# Mutations in an antibody Fv against an Aquabacterium glutaredoxin family protein

The target was a glutaredoxin family protein from Aquabacterium sp.

Target sequence: MTQPASPPPRSSLWGLAVVLLLVFGGMQAWTWWRHERQGEAVKALAQPDQITMYTTTTCPYCAKAKVWLNGHGVPWRECNIDLDATCRATFEAQGAPGVPLLQVKGHWQLGFDPLWLTRALQTEPRQPSPSTDRSPRP

Starting Fv, numbered sequentially along each chain: VH: QVQLQQWGAGLLKPSETLSLTCAVYGGSIRGVNHSWIRQPPGKGLEWIGEIMYSGGTHYNPSLKSRVTMSVDTSKNQFSLKVSSVTAADTAVYFCARDGFGPDNVIVWGKGTTVTVSS VL: QSVLTQPPSASGTPGQRVSISCSGSSSNIEADLVWWYQQLPGTAPKLLIFDNNKRPSGVPDRFSGSKSGTSASLAISGLRSEDEADYYCAAFDDDIDALVFGTGTKVTVL

Co-folded model of the target and the binder:
């Protein structure tokens, strides 16, 4: 039976602090690397005209999404519903409750999510359904 | 041309709940986000948060524990509540929405002065 | 404690160019897009600039915005008496998780 461990010496407490700092730093680096890989994955999959984002001029989450897409070099098209009546009409036909609203290959998502973008870009284009579908009433 | 009309109690005692309402005229509240911003006397603007007509919200974390926003789509209105007010909540409160049209991309209410007595 | 810092005042004579700085950080101006608002005395703010440098319809082209690093700037060329107002920058701050406004600049036309 092994004897109980003696209390750590002072140099061992400094060693523990260093290990904890290295673990924290390693976790930060790993999360950063994962985020960079998300951007590269979306960039590698996206073709021009595949991603459309419906926005307004003062939407903070739209602004964050624009910065992410542009910063990773992802091709995308803006549909600003304040400034473009065709974009507004399409947006309203979806019955969405707000912005940002994304469309990829006929698939729709409220909000910006790089994982959703990756999956949508890998999915078969949504076939148009016969249009008796429900939009939320005005 | 969309217009906003806002109202609510302007004088409160500490610990009361601030309640403001904003009505949208000349357009629907559907399809755009709506927000509340405040401006303490002689100071700059502070964003309180935003709400979608479906009830989805995003609040300023500094106020989140005391703030509730709601939408009444049948009345074309949205509302702000701030609980447990103090003198620090004294400000002009503005409602706002994204506009729709060539020249009017955001619309602001005229403001409601709210004073919390000491 | 202001997250976005602006000079408290700026002035010029009619026809001159006035620039207003907005100093922020890597968590707001550098990381996100910038808005500019004009607030005439006793009124609600009006949007002048969005997405760093774009003008809504109806805003004269003598208003222009720019951004470099952690700072943004609003320029008013051909200054006119009706430009006398308070001006605010705004940006989302990723660390605070909120839209933040600048401290404001009062522009005076001499």
């Amino acid at each position: 039976m092994t004897q109980p461990a003696s209390p750590p010496p002072r140099s061992s407490l400094w060693g523990l602090a260093v290990v904890l700092l290295l673990v924290f730093g390693g976790m930060q680096a790993w999360t950063w690397w994962r985020h960079e890989r998300q951007g590269e994955a979306v960039k590698a999959l996206a073709q021009p005209d595949q991603i459309t984002m419906y926005t307004t001029t003062t939407c903070p989450y739209c602004a964050k999404a624009k910065v992410w897409l542009n910063g990773h070099g992802v091709p995308w098209r803006e549909c600003n519903i304040d400034l473009d009546a065709t974009c507004r009409a399409t947006f309203e036909a979806q019955g969405a409750p707000g912005v940002p609203l994304l469309q990829v290959k006929g698939h729709w998502q409220l909000g910006f999510d790089p994982l959703w973008l990756t999956r949508a870009l890998q999915t078969e284009p949504r076939q148009p359904s016969p249009s008796t579908d429900r939009s939320p009433r005005p | 041309q969309v217009q906003l009309q806002q109202w609510g109690a302007g004088l409160l005692k500490p610990s009361e709940t601030l309640s403001l309402t904003c009505a949208v005229y000349g357009g629907s509240i559907r399809g755009v986000n709506h927000s509340w911003i405040r401006q303490p006397p002689g100071k700059g603007l502070e964003w309180i948060g935003e709400i979608m007509y479906s009830g989805g919200t995003h609040y300023n974390p500094s106020l989140k524990s005391r703030v509730t926003m709601s939408v009444d789509t049948s009345k074309n209105q949205f509302s702000l509540k701030v609980s447990s007010v103090t003198a620090a909540d004294t400000a002009v409160y503005f409602c706002a929405r994204d506009g729709f049209g060539p020249d009017n991309v955001i619309v602001w209410g005229k403001g409601t002065t709210v004073t919390v007595s000491s | 404690q202001s997250v976005l810092t602006q000079p408290p005042s700026a002035s010029g004579t009619p026809g001159q160019r006035v620039s207003i700085s907005c100093s922020g950080s890597s968590s707001n101006i550098e990381a996100d897009l910038v808005w500019w608002y004009q607030q005439l005395p006793g009124t609600a703010p009006k949007l002048l600039i969005f997405d760093n440098n774009k003008r809504p319809s109806g805003v004269p082209d003598r208003f222009s915005g720019s951004k470099s690093g952690t700072s943004a700037s609003l320029a008013i060329s051909g200054l006119r008496s009706e430009d006398e107002a308070d001006y605010y920058c705004a940006a989302f701050d990723d660390d605070i998780d909120a839209l933040v406004f600048g401290t404001g600049t009062k522009v005076t036309v001499l």

All structures and binding effects described here were predicted by computation, and none was measured.

## Heavy-chain I106M + light-chain D32Q

For this binder, heavy-chain I106M + light-chain D32Q was predicted to help binding. In CDR-H3, methionine lay against target T58, as isoleucine had. In CDR-L1, aspartate had grazed target K64 and V67, and the neutral glutamine also brushed A63 on the same helix. These small differences did not explain the gain, and neither mutation could be credited alone. The variant became the incumbent, the design against which the next was compared.

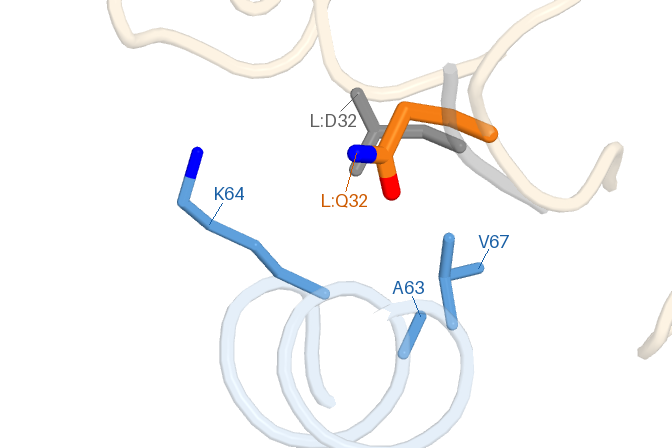
Light-chain D32Q is shown with the old side chain in gray, the new one in orange and target A63, K64 and V67 in blue. Each close-up shows one of several predicted models, with close polar atoms joined by dashes; the text goes by what most predictions agree on, which may be fewer bonds.

## Heavy-chain H58L

Once heavy-chain H58L was in the sequence, predicted affinity was lower. Both side chains at this CDR-H2 position rested on target Y61, and the variant even gained a salt bridge from light-chain D97 to target K64. Histidine's flat, polar ring may have suited the tyrosine better than a branched aliphatic group did. H58 was kept.

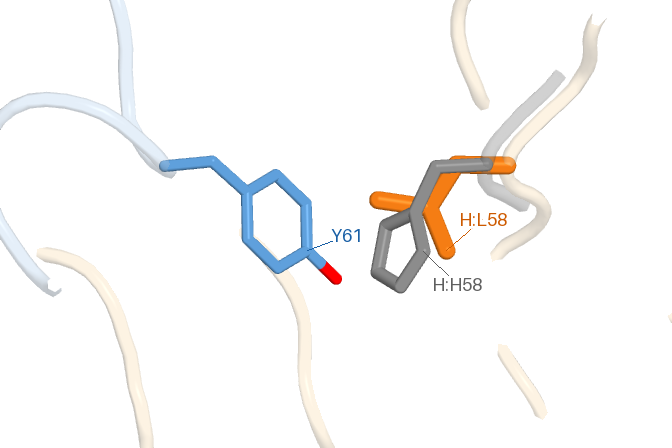
Heavy-chain H58L is shown beside target Y61.

## Heavy-chain M52L

Carrying heavy-chain M52L, the modelled complex appeared far less stable than the incumbent's. This CDR-H2 methionine had leaned on target L110, a strand residue. The variant could not be placed reliably on the target, so its contacts were unknown. Leucine preserved hydrophobicity, which suggested a problem of shape, perhaps its branch at the gamma carbon. The mutation was dropped.

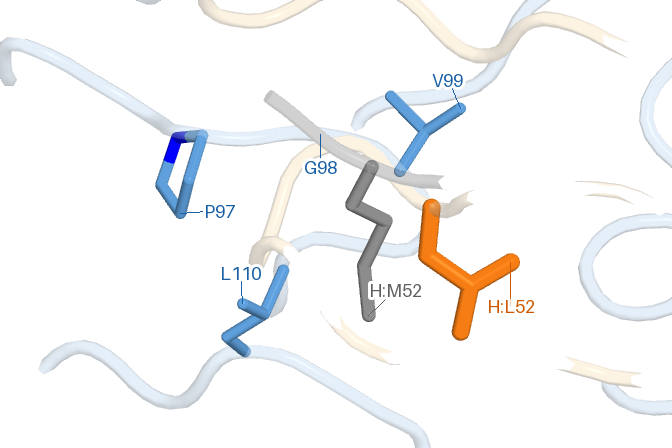
Heavy-chain M52L is laid onto the earlier design's pose, near target P97, G98, V99 and L110.

## Light-chain D51M

As a variant of the incumbent, light-chain D51M was predicted to be a much weaker binder. The CDR-L2 aspartate had formed a salt bridge with target K66 while lying near the like-charged target E78. No dependable binding geometry emerged with methionine. Losing the attraction to lysine plausibly cost more than relief from the glutamate returned, and D51 stayed.

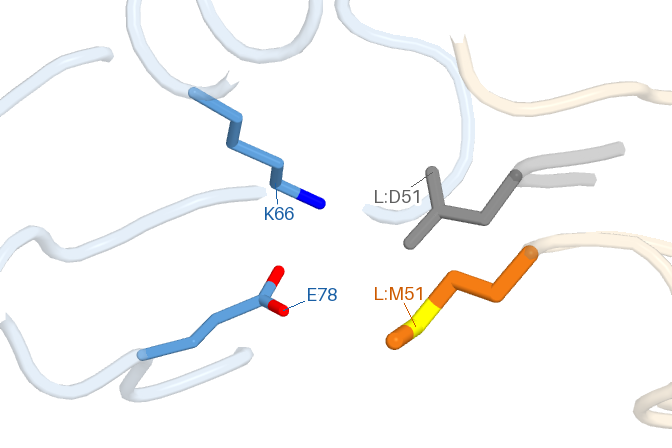
Light-chain D51M is shown with target K66 and E78.

## Light-chain L33R

Light-chain L33R was predicted to hinder binding severely. In CDR-L1, leucine had nestled against A63, K66 and V67 of the target helix, whereas the arginine variant's position on the target was uncertain. A long, positive side chain was probably a poor match for small nonpolar residues flanked by a lysine. The incumbent stood.

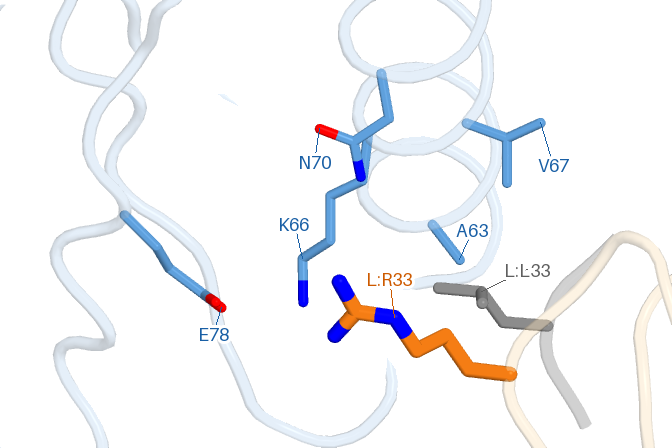
Light-chain L33R is shown with target A63, K66, V67, N70 and E78.

## Heavy-chain V105P

With heavy-chain V105P in the sequence, computed affinity was higher. The CDR-H3 valine had only skimmed target T57, and proline made no consistent contact. Elsewhere, heavy-chain G101 gained hydrogen bonding through its backbone to target D82, and light-chain D97 formed a salt bridge with target K64, although light-chain L33 lost its packing with target K66.

Because proline restricts the backbone, it may have acted indirectly, favoring a loop shape that fitted the target. The mutation was carried forward.

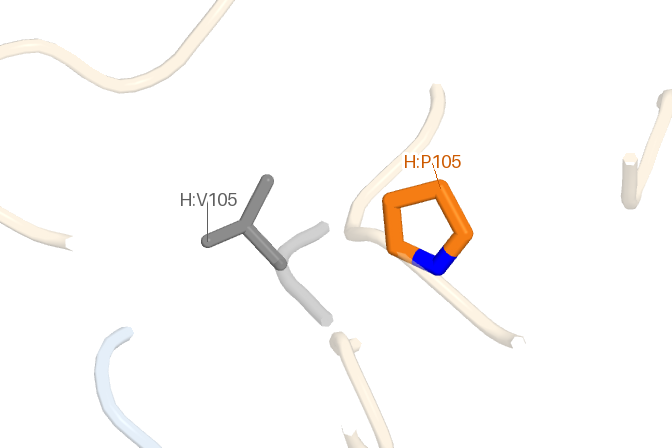
Heavy-chain V105P is shown with the old binder laid onto the new pose and no target residue close enough to draw.

## Heavy-chain G56I

The modelled complex carrying heavy-chain G56I appeared more stable than the incumbent's. Glycine at this CDR-H2 position had made no lasting contact, while isoleucine just reached target L110. Heavy-chain E50 also settled against target Y61 and heavy-chain M52 against target P97, though the hydrogen bond between the backbones of heavy-chain G101 and target D82 disappeared. Replacing a flexible glycine may have steadied CDR-H2 and helped its neighbors pack. This variant became the incumbent.

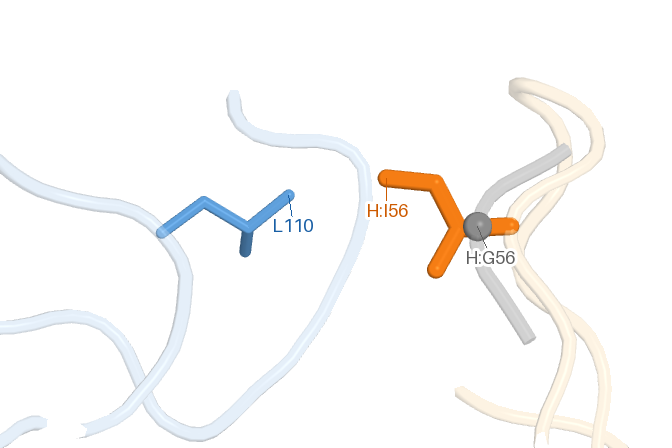
Heavy-chain G56I is shown beside target L110.

## Heavy-chain M106N

The heavy-chain M106N variant was predicted to bind about as effectively as the incumbent. Asparagine kept methionine's contact with target T58 and added a hydrogen bond to it. Nearby, heavy-chain D98 shifted its packing from target T56 to T58 and bonded to T56 through its backbone instead. Heavy-chain P105 met target T57, while heavy-chain F100 parted from target F91. The gains and losses seemed to cancel, so M106 remained.

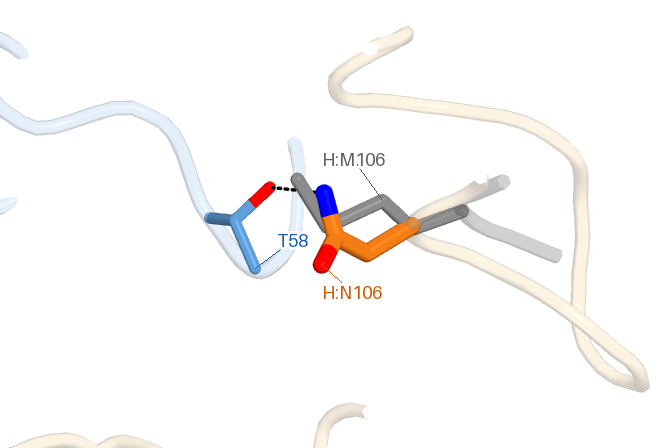
Heavy-chain M106N is shown beside target T58.

## Light-chain L33W

For this binder, light-chain L33W was expected to hinder binding greatly. Leucine had by then been touching target A63, K66 and V67 again, but tryptophan retained only K66. Packing was also lost between heavy-chain E50 and target Y61, and between light-chain W35 and target P60. Taken with L33R, this suggested that the helix left room for a compact hydrophobic group and little more. Leucine was retained.

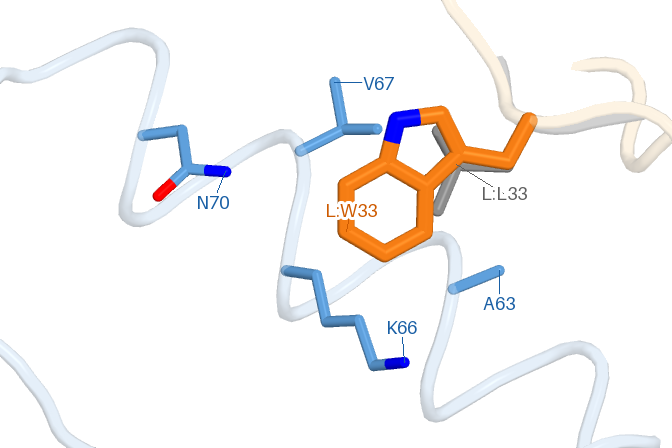
Light-chain L33W is shown with target A63, K66, V67 and N70.

## Heavy-chain V32K

Once heavy-chain V32K was in place, predicted affinity was essentially unchanged. The CDR-H1 valine had grazed target P97, and the longer lysine also reached target I81, E92 and G98, all lightly. Heavy-chain P105 gained contact with target T57, but heavy-chain D98 lost its hydrogen bond to target T58, and heavy-chain F100 its packing with target I81 and R88. The wider reach brought no apparent net benefit, and the mutation was not adopted.

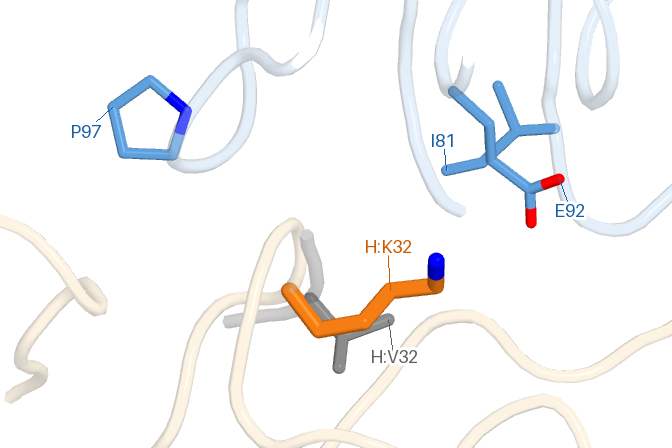
Heavy-chain V32K is shown with target I81, E92 and P97.

## Light-chain Q32I + D94E

Carrying light-chain Q32I + D94E, the computed complex appeared less stable than the incumbent's. Isoleucine in CDR-L1 sat against target V67, as glutamine had. In CDR-L3, aspartate's faint contact with target K64 was not maintained by glutamate, despite the same charge. Light-chain L33 also lost contact with target V67. Disturbed packing along the helix may have been responsible, but the two mutations' effects could not be separated. Neither was kept.

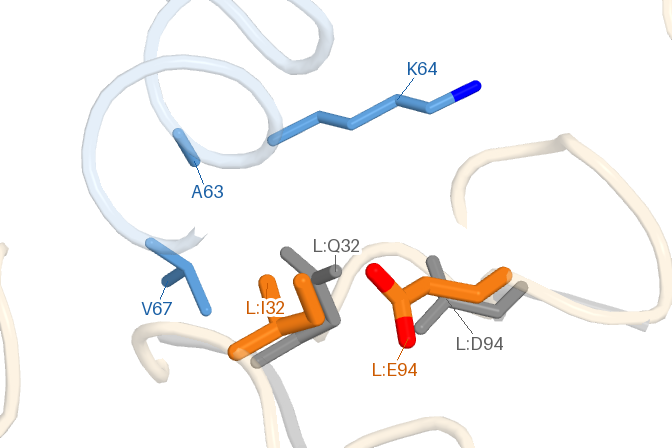
Light-chain Q32I + D94E is shown with target A63, K64 and V67.

## Heavy-chain M52I

As a variant of the incumbent, heavy-chain M52I was predicted to be a roughly equal binder. Isoleucine reproduced methionine's contacts with target P97, G98 and L110. Its isomer leucine had fared far worse, so the position of the branch may have mattered, although leucine was tried before heavy-chain V105P and G56I were present. Methionine stayed.

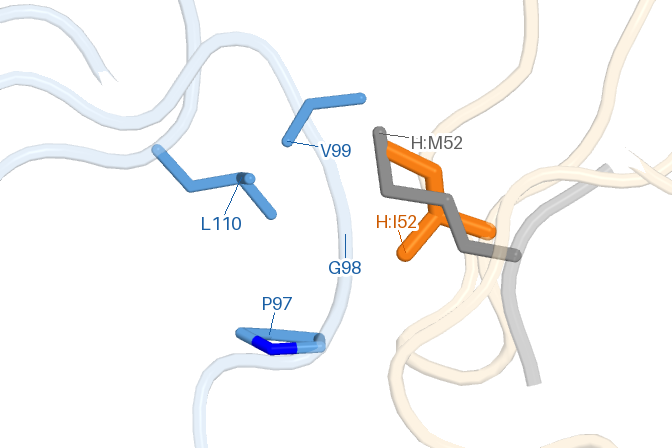
Heavy-chain M52I is shown with target P97, G98, V99 and L110.

## Heavy-chain F100P + light-chain D94A

Heavy-chain F100P + light-chain D94A was modelled as approximately binding-neutral. The CDR-H3 phenylalanine had lain against target I81, R88, F91 and E92, with a backbone hydrogen bond to R88, whereas proline merely brushed target D82. In CDR-L3, alanine gave up aspartate's glancing contact with target K64.

Meanwhile, heavy-chain P105 came to rest on target T57 and D82, and the backbone of light-chain D97 hydrogen-bonded to target Y61. These additions may have offset the loss of the ring, but neither mutation was tested alone. The incumbent was unchanged.

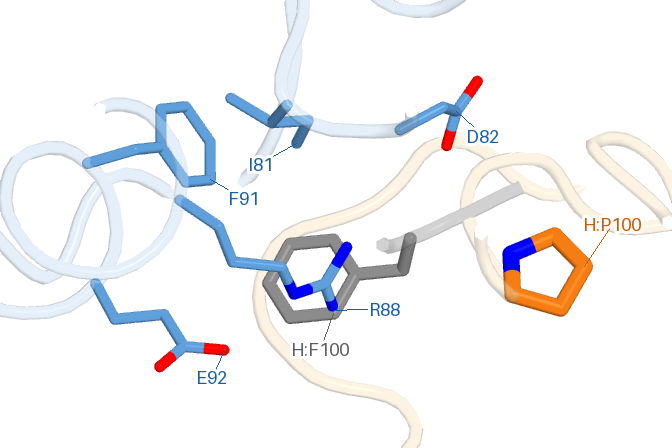
Heavy-chain F100P is shown with target I81, D82, R88, F91 and E92.

## Heavy-chain Y53F

With heavy-chain Y53F in the sequence, expected affinity was lower. The CDR-H2 tyrosine had pressed against target P97, while phenylalanine only skimmed target G95, A96 and P97. Heavy-chain E50 also lost contact with target Y61, as did heavy-chain F100 with target F91. The hydroxyl may have helped seat the ring: Y53 had hydrogen-bonded to the backbone of target G95 in the starting design, though that bond was not evident in the incumbent. Tyrosine was kept.

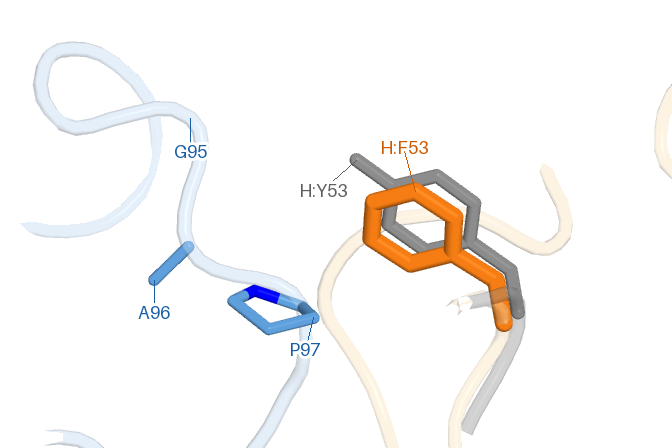
Heavy-chain Y53F is shown with target G95, A96 and P97.

## The resulting design and what the target favored

The best design carried heavy-chain G56I + V105P + I106M and light-chain D32Q. It was predicted to bind far better than the start, and its interface was modelled with confidence.

Final sequence: VH: QVQLQQWGAGLLKPSETLSLTCAVYGGSIRGVNHSWIRQPPGKGLEWIGEIMYSGITHYNPSLKSRVTMSVDTSKNQFSLKVSSVTAADTAVYFCARDGFGPDNPMVWGKGTTVTVSS VL: QSVLTQPPSASGTPGQRVSISCSGSSSNIEAQLVWWYQQLPGTAPKLLIFDNNKRPSGVPDRFSGSKSGTSASLAISGLRSEDEADYYCAAFDDDIDALVFGTGTKVTVL

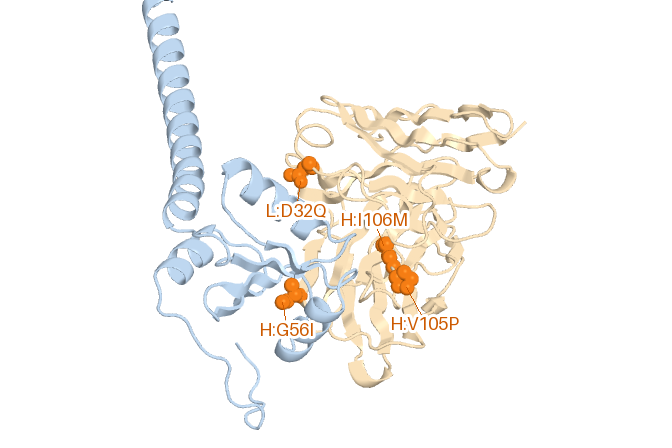
The whole final complex is shown with the target in pale blue, the binder in pale orange and the side chains that differ from the start as orange spheres.

On the light chain, the predictions favored a compact hydrophobic residue at position 33 against target A63, K66 and V67, and an acidic one at 51 opposite target K66. Light-chain W35 and F92 supplied aromatic contacts along target T57 to K64, and heavy-chain D98 hydrogen-bonded to target T56 and T58, but these were never varied.

On the heavy chain, the predictions favored histidine at 58 against target Y61, tyrosine at 53 against target P97, and methionine or isoleucine at 52 by target P97, G98 and L110. Isoleucine at 56 and proline at 105 helped with little direct contact, possibly by shaping their loops. Positions 32 and 106 tolerated polar replacements, and 100 tolerated proline alongside light-chain D94A.

The predictions argued most strongly against arginine or tryptophan at light-chain 33, replacing the charge at light-chain 51 with methionine, and leucine at heavy-chain 52. They also disfavored leucine at heavy-chain 58, the light-chain pair Q32I + D94E, and removing the hydroxyl of heavy-chain Y53.